Nanobody variants against a DUF968 domain-containing protein

This site on a DUF968 domain-containing protein posed a problem of mixed chemistry. Its helices and neighbouring loops placed aromatic and aliphatic side chains beside acidic and basic ones, so a binder had to cover greasy surface while leaving charged groups with either water or a polar partner.

Target sequence: MGGNLANSKAESDYMSAVASLGCIACRKMGYEGTPAEIHHIGNRTMGKRSSNYDTIPLCPIHHRTGPDAVHMNKKVFEAQFGTELELLKETVELLKIWRDSFV

Starting nanobody (VHH) sequence: EVQLVESGGGLVKPGGSLRLSCAASGFTMSPAGMAWFRQAPGKEREFVSAILGPSNIYYADSVKGRFTISRDNAKNSLYLQMNSLRAEDTAVYYCAAVRLLPIGGKGTPIKVWGQGTLVTVSS

Folding the sequences together gives this model.
């Protein structure tokens, strides 16, 4: 009955909710609901692990493939949309706003 | 124009089942979350269930274990499977969607309501 330390149900549920908000970069451009994938903020190369709670929703264009994608040019991405930490705070606030809308 | 249209209500005996549907139209993109509310005669509208993503589902305590919410984003449709119905489930059931409009750099919540579908649970 040992625990699995990879992803808990709570972490998977959180990331699913983040993705369901739609791309946060597209929201800054005035578009709601653009289908998004999960981007872990931070740097894993130095032995650090990004928390599954340190995630923001980005469409493939802003995540990986576009000229202003975070994986293509982080500096341009952040100049246009805000830092990864700022976007994380906005993502958490959107989740709170969503949940509060039903109470 | 954005519209939500509920269907599937009706008269059912206690212990019975019904499946409610809500068709959404006029959205350019799927809304972030959808929900069911209900209003019994003479009472305030109350929360029943909500869904944000496939694993982010919430139920009022009074319906937990008996009702199942689901959503088909490809069809812009929301469903509520109601089992083990009781007389106290009698109400008009409303579909709601929450848009998080990006105006002002934050999500501005806008609720959109359907017109409701009546469920009567009676012996």
């Amino acid at each position: 009955m040992g625990g699995n330390l990879a992803n808990s149900k709570a972490e998977s549920d959180y990331m699913s909710a983040v993705a369901s908000l739609g791309c946060i970069a597209c929201r800054k451009m005035g578009y709601e609901g653009t289908p998004a994938e999960i981007h872990h903020i931070g740097n894993r190369t130095m032995g650090k692990r990004s928390s599954n709670y340190d995630t923001i929703p980005l469409c493939p264009i802003h995540h990986r493939t576009g000229p202003d994608a975070v994986h293509m040019n982080k500096k341009v991405f952040e100049a246009q949309f805000g830092t990864e930490l700022e976007l994380l705070k906005e993502t958490v606030e959107l989740l709170k706003i969503w949940r509060d809308s039903f109470v | 124009e954005v519209q939500l249209v509920e269907s599937g209500g009706g008269l059912v005996k206690p212990g019975g089942s019904l499946r409610l549907s809500c068709a959404a139209s006029g959205f350019t993109m799927s809304p972030a979350g959808m929900a069911w509310f209900r209003q019994a005669p003479g009472k305030e509208r109350e929360f029943v269930s909500a869904i944000l993503g496939p694993s982010n589902i919430y139920y009022a305590d009074s319906v937990k274990g008996r009702f199942t919410i689901s959503r088909d984003n490809a069809k812009n449709s929301l469903y509520l499977q109601m089992n083990s119905l009781r007389a106290e489930d009698t109400a008009v059931y409303y579909c709601a969607a929450v848009r998080l409009l990006p105006i002002g750099g934050k999500g501005t919540p806008i609720k959109v309501w359907g017109q409701g579908t009546l469920v009567t649970v009676s012996s």

All structures and outcomes here were model predictions, and experiments might show something different. Residues were numbered sequentially along each chain, without an antibody numbering scheme.

In the starting design, the binder's Ala35, Phe37, Phe47, Ala50 and Val98 gathered around target Phe102, while its Leu52 and Leu100 lay against target Trp98.

The first design put threonine in place of Pro31 in the binder's CDR1, where proline made no consistent contact with the target. The edit yielded a binder predicted to be equivalent to the start. Thr31 rested against target Gly33, apparently too small a gain to matter in this setting, and the edit was not kept.

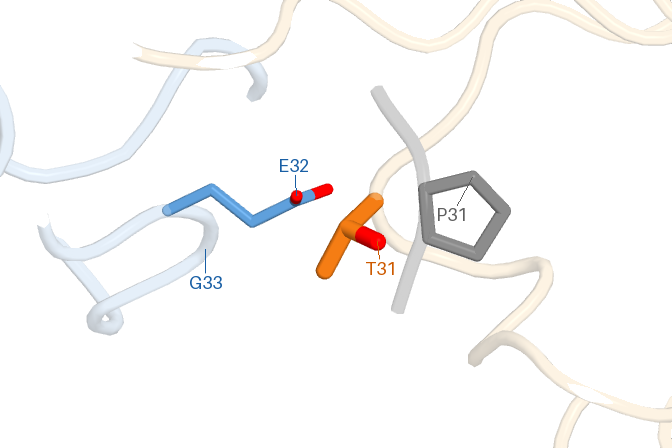
Threonine (orange) in place of binder Pro31 (gray), with target Glu32 and Gly33 in blue. Each close-up shows one of several predicted models, with close polar atoms joined by dashes; the discussion ignores those that don't recur across predictions.

Tyrosine went in place of Val98, a CDR3 residue that lay against target Ser101 and Phe102. Compared with the start, this binder was predicted to grip the target less firmly. Its pose was too uncertain for contacts to be read, though a large ring may have been hard to fit in the space valine occupied. Valine stayed.

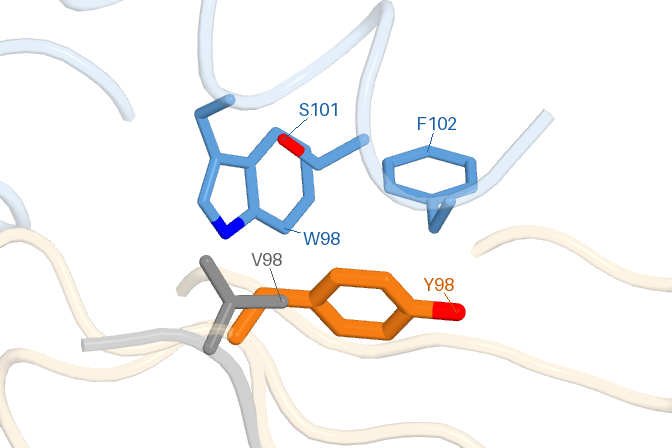
Tyrosine in place of binder Val98, with target Trp98, Ser101 and Phe102.

The next edit was tryptophan in place of Gly107 in CDR3, where glycine only grazed target Arg27, Leu94 and Ile97. Modelled engagement with the target intensified, and this became the best design so far. Trp107 packed against target Arg27, Lys28 and Leu94 and hydrogen-bonded to Glu90. An indole probably suited this patch because its face could cover leucine and the aliphatic stems of the basic residues while its NH met a carboxylate. Elsewhere, the backbone of binder Pro31 gained a hydrogen bond to target Arg27, while binder Ser55 and Pro102 lost contacts.

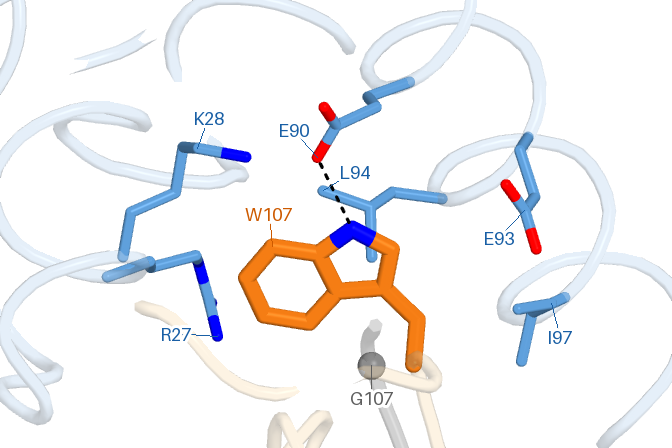
Tryptophan in place of binder Gly107, with target Arg27, Lys28, Glu90 and Leu94.

With Trp107 carried forward, lysine went in place of Asn56 in CDR2. The asparagine had hydrogen-bonded to target Ser16 and the backbone of Asp13 and Ala17, and had also rested on Ala17. The result was a looser predicted binder, which was set aside. Lys56 only skimmed target Asp13, and binder Phe47 came away from target Phe102. Beyond the lost hydrogen bonds, lysine's length or charge may have fitted poorly so close to the helix.

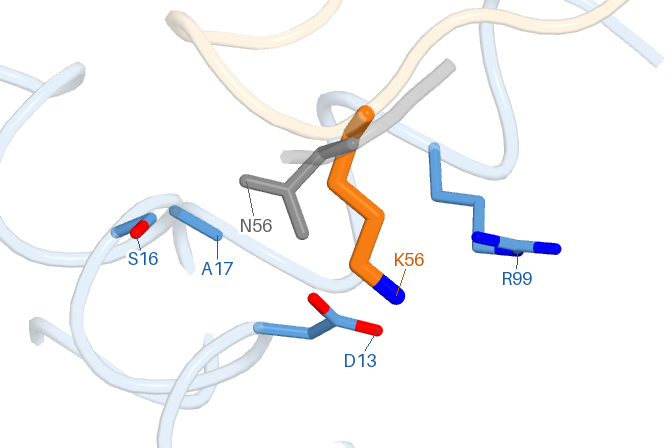
Lysine in place of binder Asn56, with target Asp13, Ser16, Ala17 and Arg99.

Aspartate was tried in place of the binder's Gly33, a CDR1 residue in faint contact with target Trp98. The predicted grip was far weaker than that of the best design so far, and glycine was retained. No reliable pose emerged. One plausible cause was the cost of stripping water from a carboxylate beside the target's aromatic side chains.

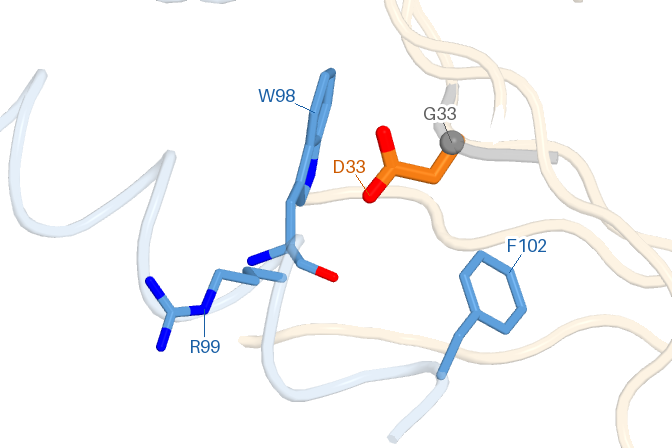
Aspartate in place of binder Gly33, with target Trp98, Arg99 and Phe102.

Histidine in place of the binder's Arg99 altered a CDR3 residue that formed a salt bridge with target Glu32. Engagement was expected to remain steady, and the edit was not adopted. His99 hydrogen-bonded to the same glutamate and packed against it. The backbone of binder Leu100 also bonded to it, amid other shifts that included loss of the bond between binder Pro31 and target Arg27. Hydrogen bonding and packing seemed able to stand in for the charge pair.

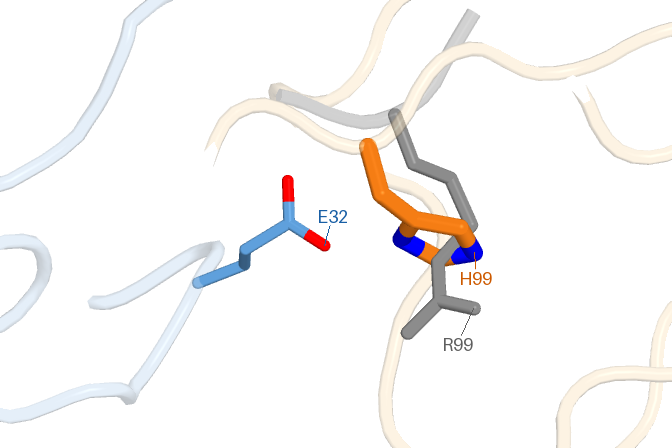
Histidine in place of binder Arg99, with target Glu32.

Leucine went in place of binder Pro31, which in the best design so far touched target Gly33 and made a backbone hydrogen bond to target Arg27. The edit yielded a looser binder in the prediction and was dropped. Leu31 lay on target Gly33 and Thr34 but lacked the backbone bond. Binder Trp107 also lost its bond to target Glu90, and binder Phe47 left target Phe102, suggesting that the bulkier side chain had nudged the binder out of position.

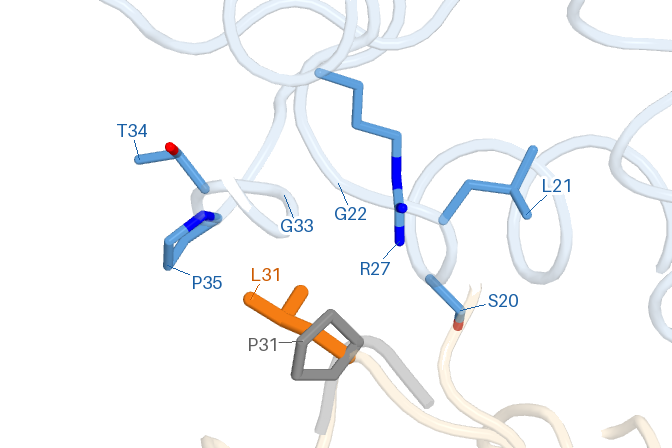
Leucine in place of binder Pro31, with target Arg27, Gly33 and Thr34.

Another design had arginine in place of Ser55 in CDR2, where serine scarcely reached target Asp13 and Ser16. It was computed to grip the target more firmly and became the best design so far. Arg55 stretched along target Ser12, Asp13 and Ser16 and formed a salt bridge with Asp13. Its reach and complementary charge probably accounted for the gain, since contacts elsewhere were unchanged.

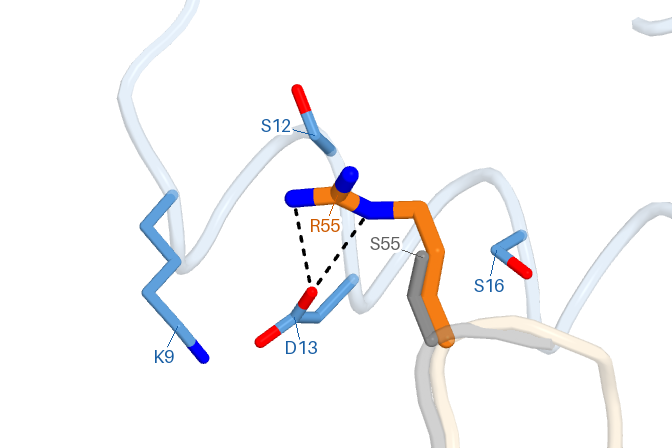
Arginine in place of binder Ser55, with target Lys9, Ser12, Asp13 and Ser16.

Threonine in place of Pro31 was then applied to the binder carrying Trp107 and Arg55. Here proline lay against target Glu32 and Gly33, with its backbone bonded to target Arg27. Predicted engagement strengthened, and Thr31 was carried forward. It kept the backbone bond, packed against target Leu21, Gly22 and Gly33, and hydrogen-bonded to the backbone of that Gly33. A small side chain with a hydroxyl seemed to suit this target loop. Because the same edit had been neutral in the starting design, its benefit probably depended on how the intervening edits seated the binder.

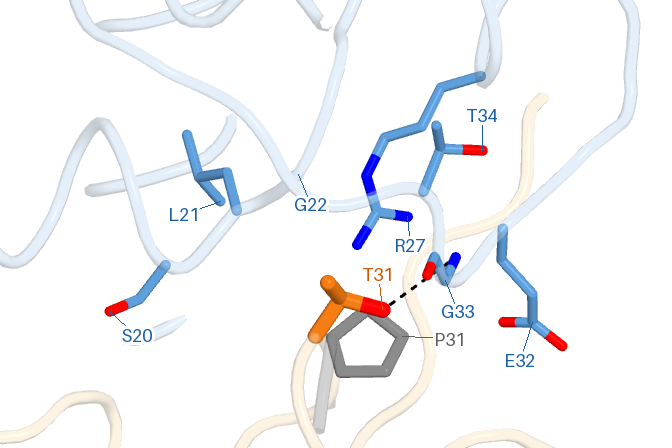
Threonine in place of binder Pro31, with target Leu21, Gly22, Arg27, Glu32 and Gly33.

Leucine went in place of Pro102 in CDR3, which by then only brushed target Arg27. This yielded a tighter predicted binder, which became the best design so far. Leu102 packed against target Lys28, probably using its extra reach to cover the lysine's hydrocarbon stem. Binder Thr31 switched its hydrogen bond from the backbone of target Gly33 to that of Glu32, and binder Leu52 lost a backbone bond to target Ser20.

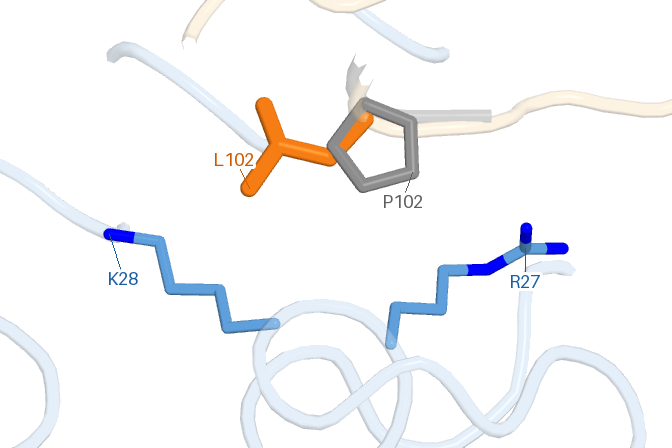
Leucine in place of binder Pro102, with target Arg27 and Lys28.

Isoleucine in place of Leu52 changed the branching of a CDR2 side chain that sat against target Trp98 and Phe102. The variant was predicted to grip just as firmly as the best design so far, and leucine stayed. Ile52 met the same rings, and binder Val98 gained contact with target Trp98. Hydrophobic character appeared to matter more here than exact shape.

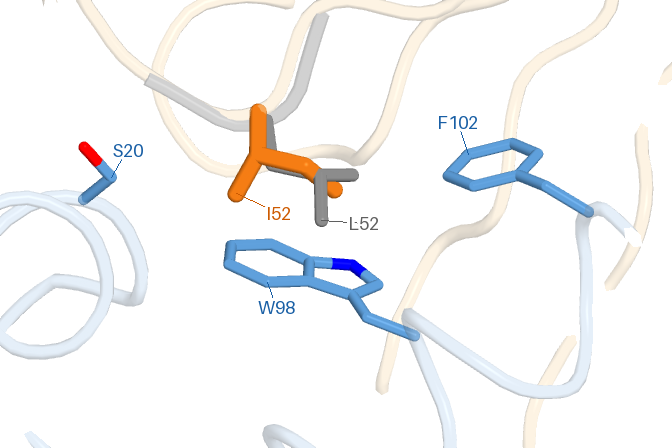
Isoleucine in place of binder Leu52, with target Ser20, Trp98 and Phe102.

Alanine was put in place of binder Gly33, which lay just within reach of target Trp98 and Phe102. Modelled engagement held steady, and the edit was not kept. The new methyl group packed against both rings, so there seemed to be room for a small nonpolar group where aspartate had fared badly, though filling it brought no clear benefit.

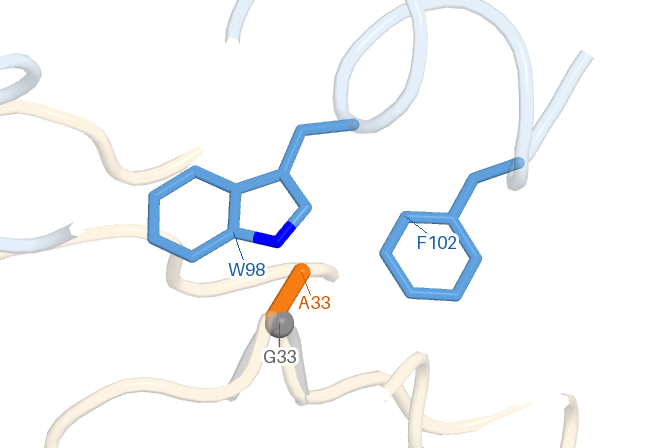
Alanine in place of binder Gly33, with target Trp98 and Phe102.

Leucine went in place of Gly53 in CDR2, where glycine made only glancing contact with target Ser16 and Ser20. The edit yielded a far looser predicted binder and was discarded. Leu53 reached target Ala17, Leu95 and Trp98, but binder Arg55 lost its contact with target Ser12 and its backbone bond to Ser16. The loop may have needed glycine's small size or backbone freedom to sit close to the helix.

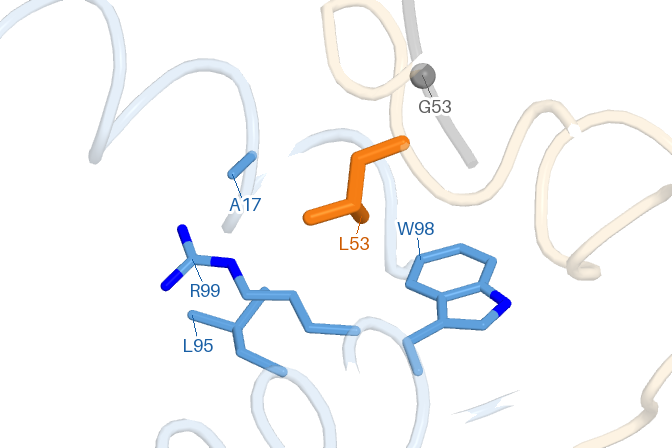
Leucine in place of binder Gly53, with the old binder laid onto the new pose beside target Ala17, Leu95, Trp98 and Arg99.

Glycine in place of Ser30 removed a CDR1 side chain at a position that hardly met target Ser20. The computed grip was about as firm as before, and serine was retained. Gly30 was equally marginal to the interface, suggesting that the hydroxyl had contributed little.

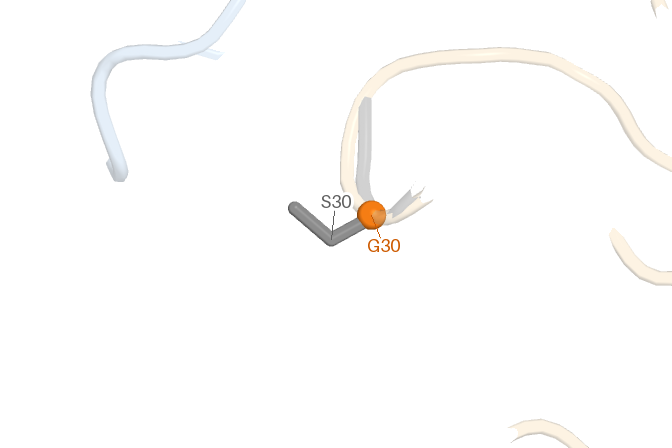
Glycine in place of binder Ser30, with no target residue close enough to be drawn.

Phenylalanine was tried in place of binder Leu52, which rested on target Trp98 and Phe102. Engagement was again predicted to remain level, leaving the best design so far unchanged. Phe52 kept both aromatic partners, although binder Arg55 lost its backbone bond to target Ser16. As with isoleucine, a different hydrophobic shape seemed to serve about equally well.

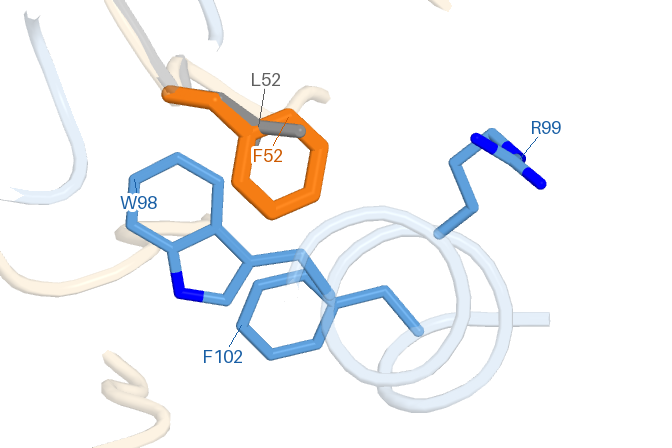
Phenylalanine in place of binder Leu52, with target Trp98, Arg99 and Phe102.

Serine went in place of binder Asn56, which still hydrogen-bonded to target Ser16 and the backbone of Asp13 and Ala17. This yielded a binder predicted to match the best design so far, and asparagine stayed. Ser56 only grazed target Ala17, and binder Arg55 lost its backbone bond to target Ser16. The asparagine's bonds therefore appeared dispensable, which pointed to size or charge as the earlier trouble with lysine.

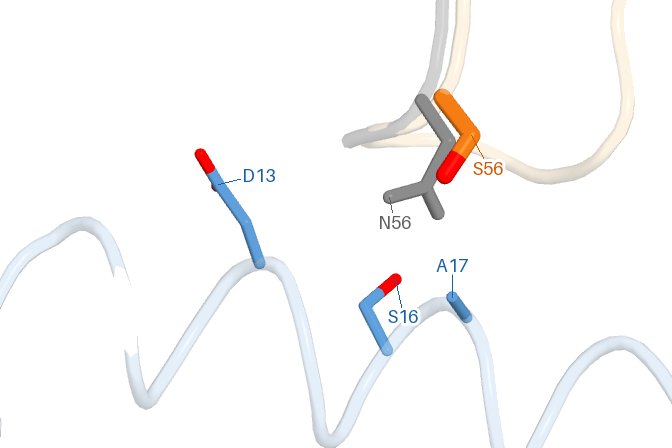
Serine in place of binder Asn56, with target Asp13, Ser16 and Ala17.

Asparagine was put in place of binder Trp107, which covered target Arg27, Lys28, Glu90 and Leu94 and hydrogen-bonded to Glu90. This binder was predicted to grip far less firmly, and tryptophan was kept. Asn107 touched only target Leu94, and binder Thr28 and Thr31 lost contacts in CDR1. A small amide probably could not replace the broad surface of the indole.

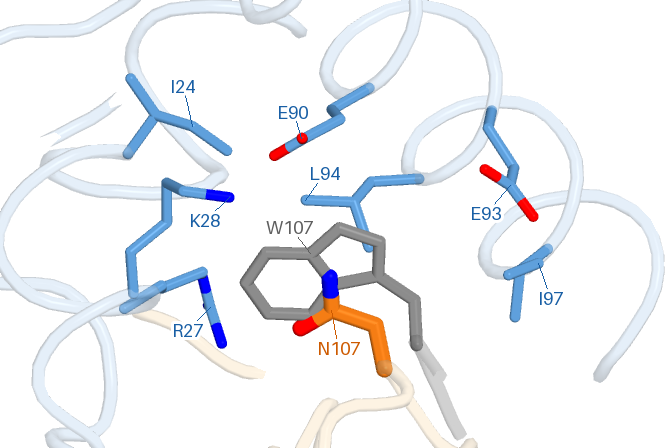
Asparagine in place of binder Trp107, with target Arg27, Lys28, Glu90 and Leu94.

The best design overall carried threonine in place of Pro31, arginine in place of Ser55, leucine in place of Pro102 and tryptophan in place of Gly107. It was predicted to bind far better than the start, and its interface was modelled with confidence.

Final sequence: EVQLVESGGGLVKPGGSLRLSCAASGFTMSTAGMAWFRQAPGKEREFVSAILGPRNIYYADSVKGRFTISRDNAKNSLYLQMNSLRAEDTAVYYCAAVRLLLIGGKWTPIKVWGQGTLVTVSS

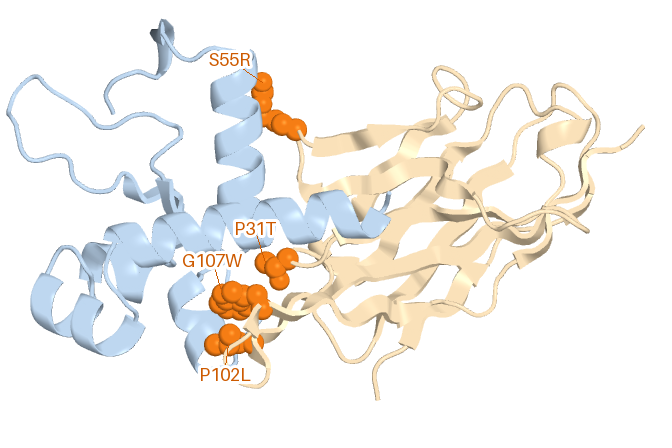
The whole final complex, with the target in pale blue, the binder in pale orange and the side chains that differ from the start as orange spheres.

Taken together, the predictions favored a binder with a large aromatic at position 107, where tryptophan covered target Arg27, Lys28 and Leu94 and bonded to Glu90. They also favored arginine at binder position 55 opposite target Asp13, leucine at 102 against target Lys28 and, once Trp107 and Arg55 were present, a small polar threonine at 31. Target Trp98 and Phe102 were met by nonpolar binder residues at 35, 37, 47, 50, 52, 98 and 100, with leucine, isoleucine and phenylalanine all serving at 52. Either arginine or histidine at binder position 99 could partner target Glu32.

On the binder, the predictions argued against leucine at 31 or 53, tyrosine at 98, lysine at 56, aspartate at 33 and a small residue at 107. They favored keeping the close approaches compact, with glycine at 53, glycine or alanine at 33, asparagine or serine at 56 and valine at 98.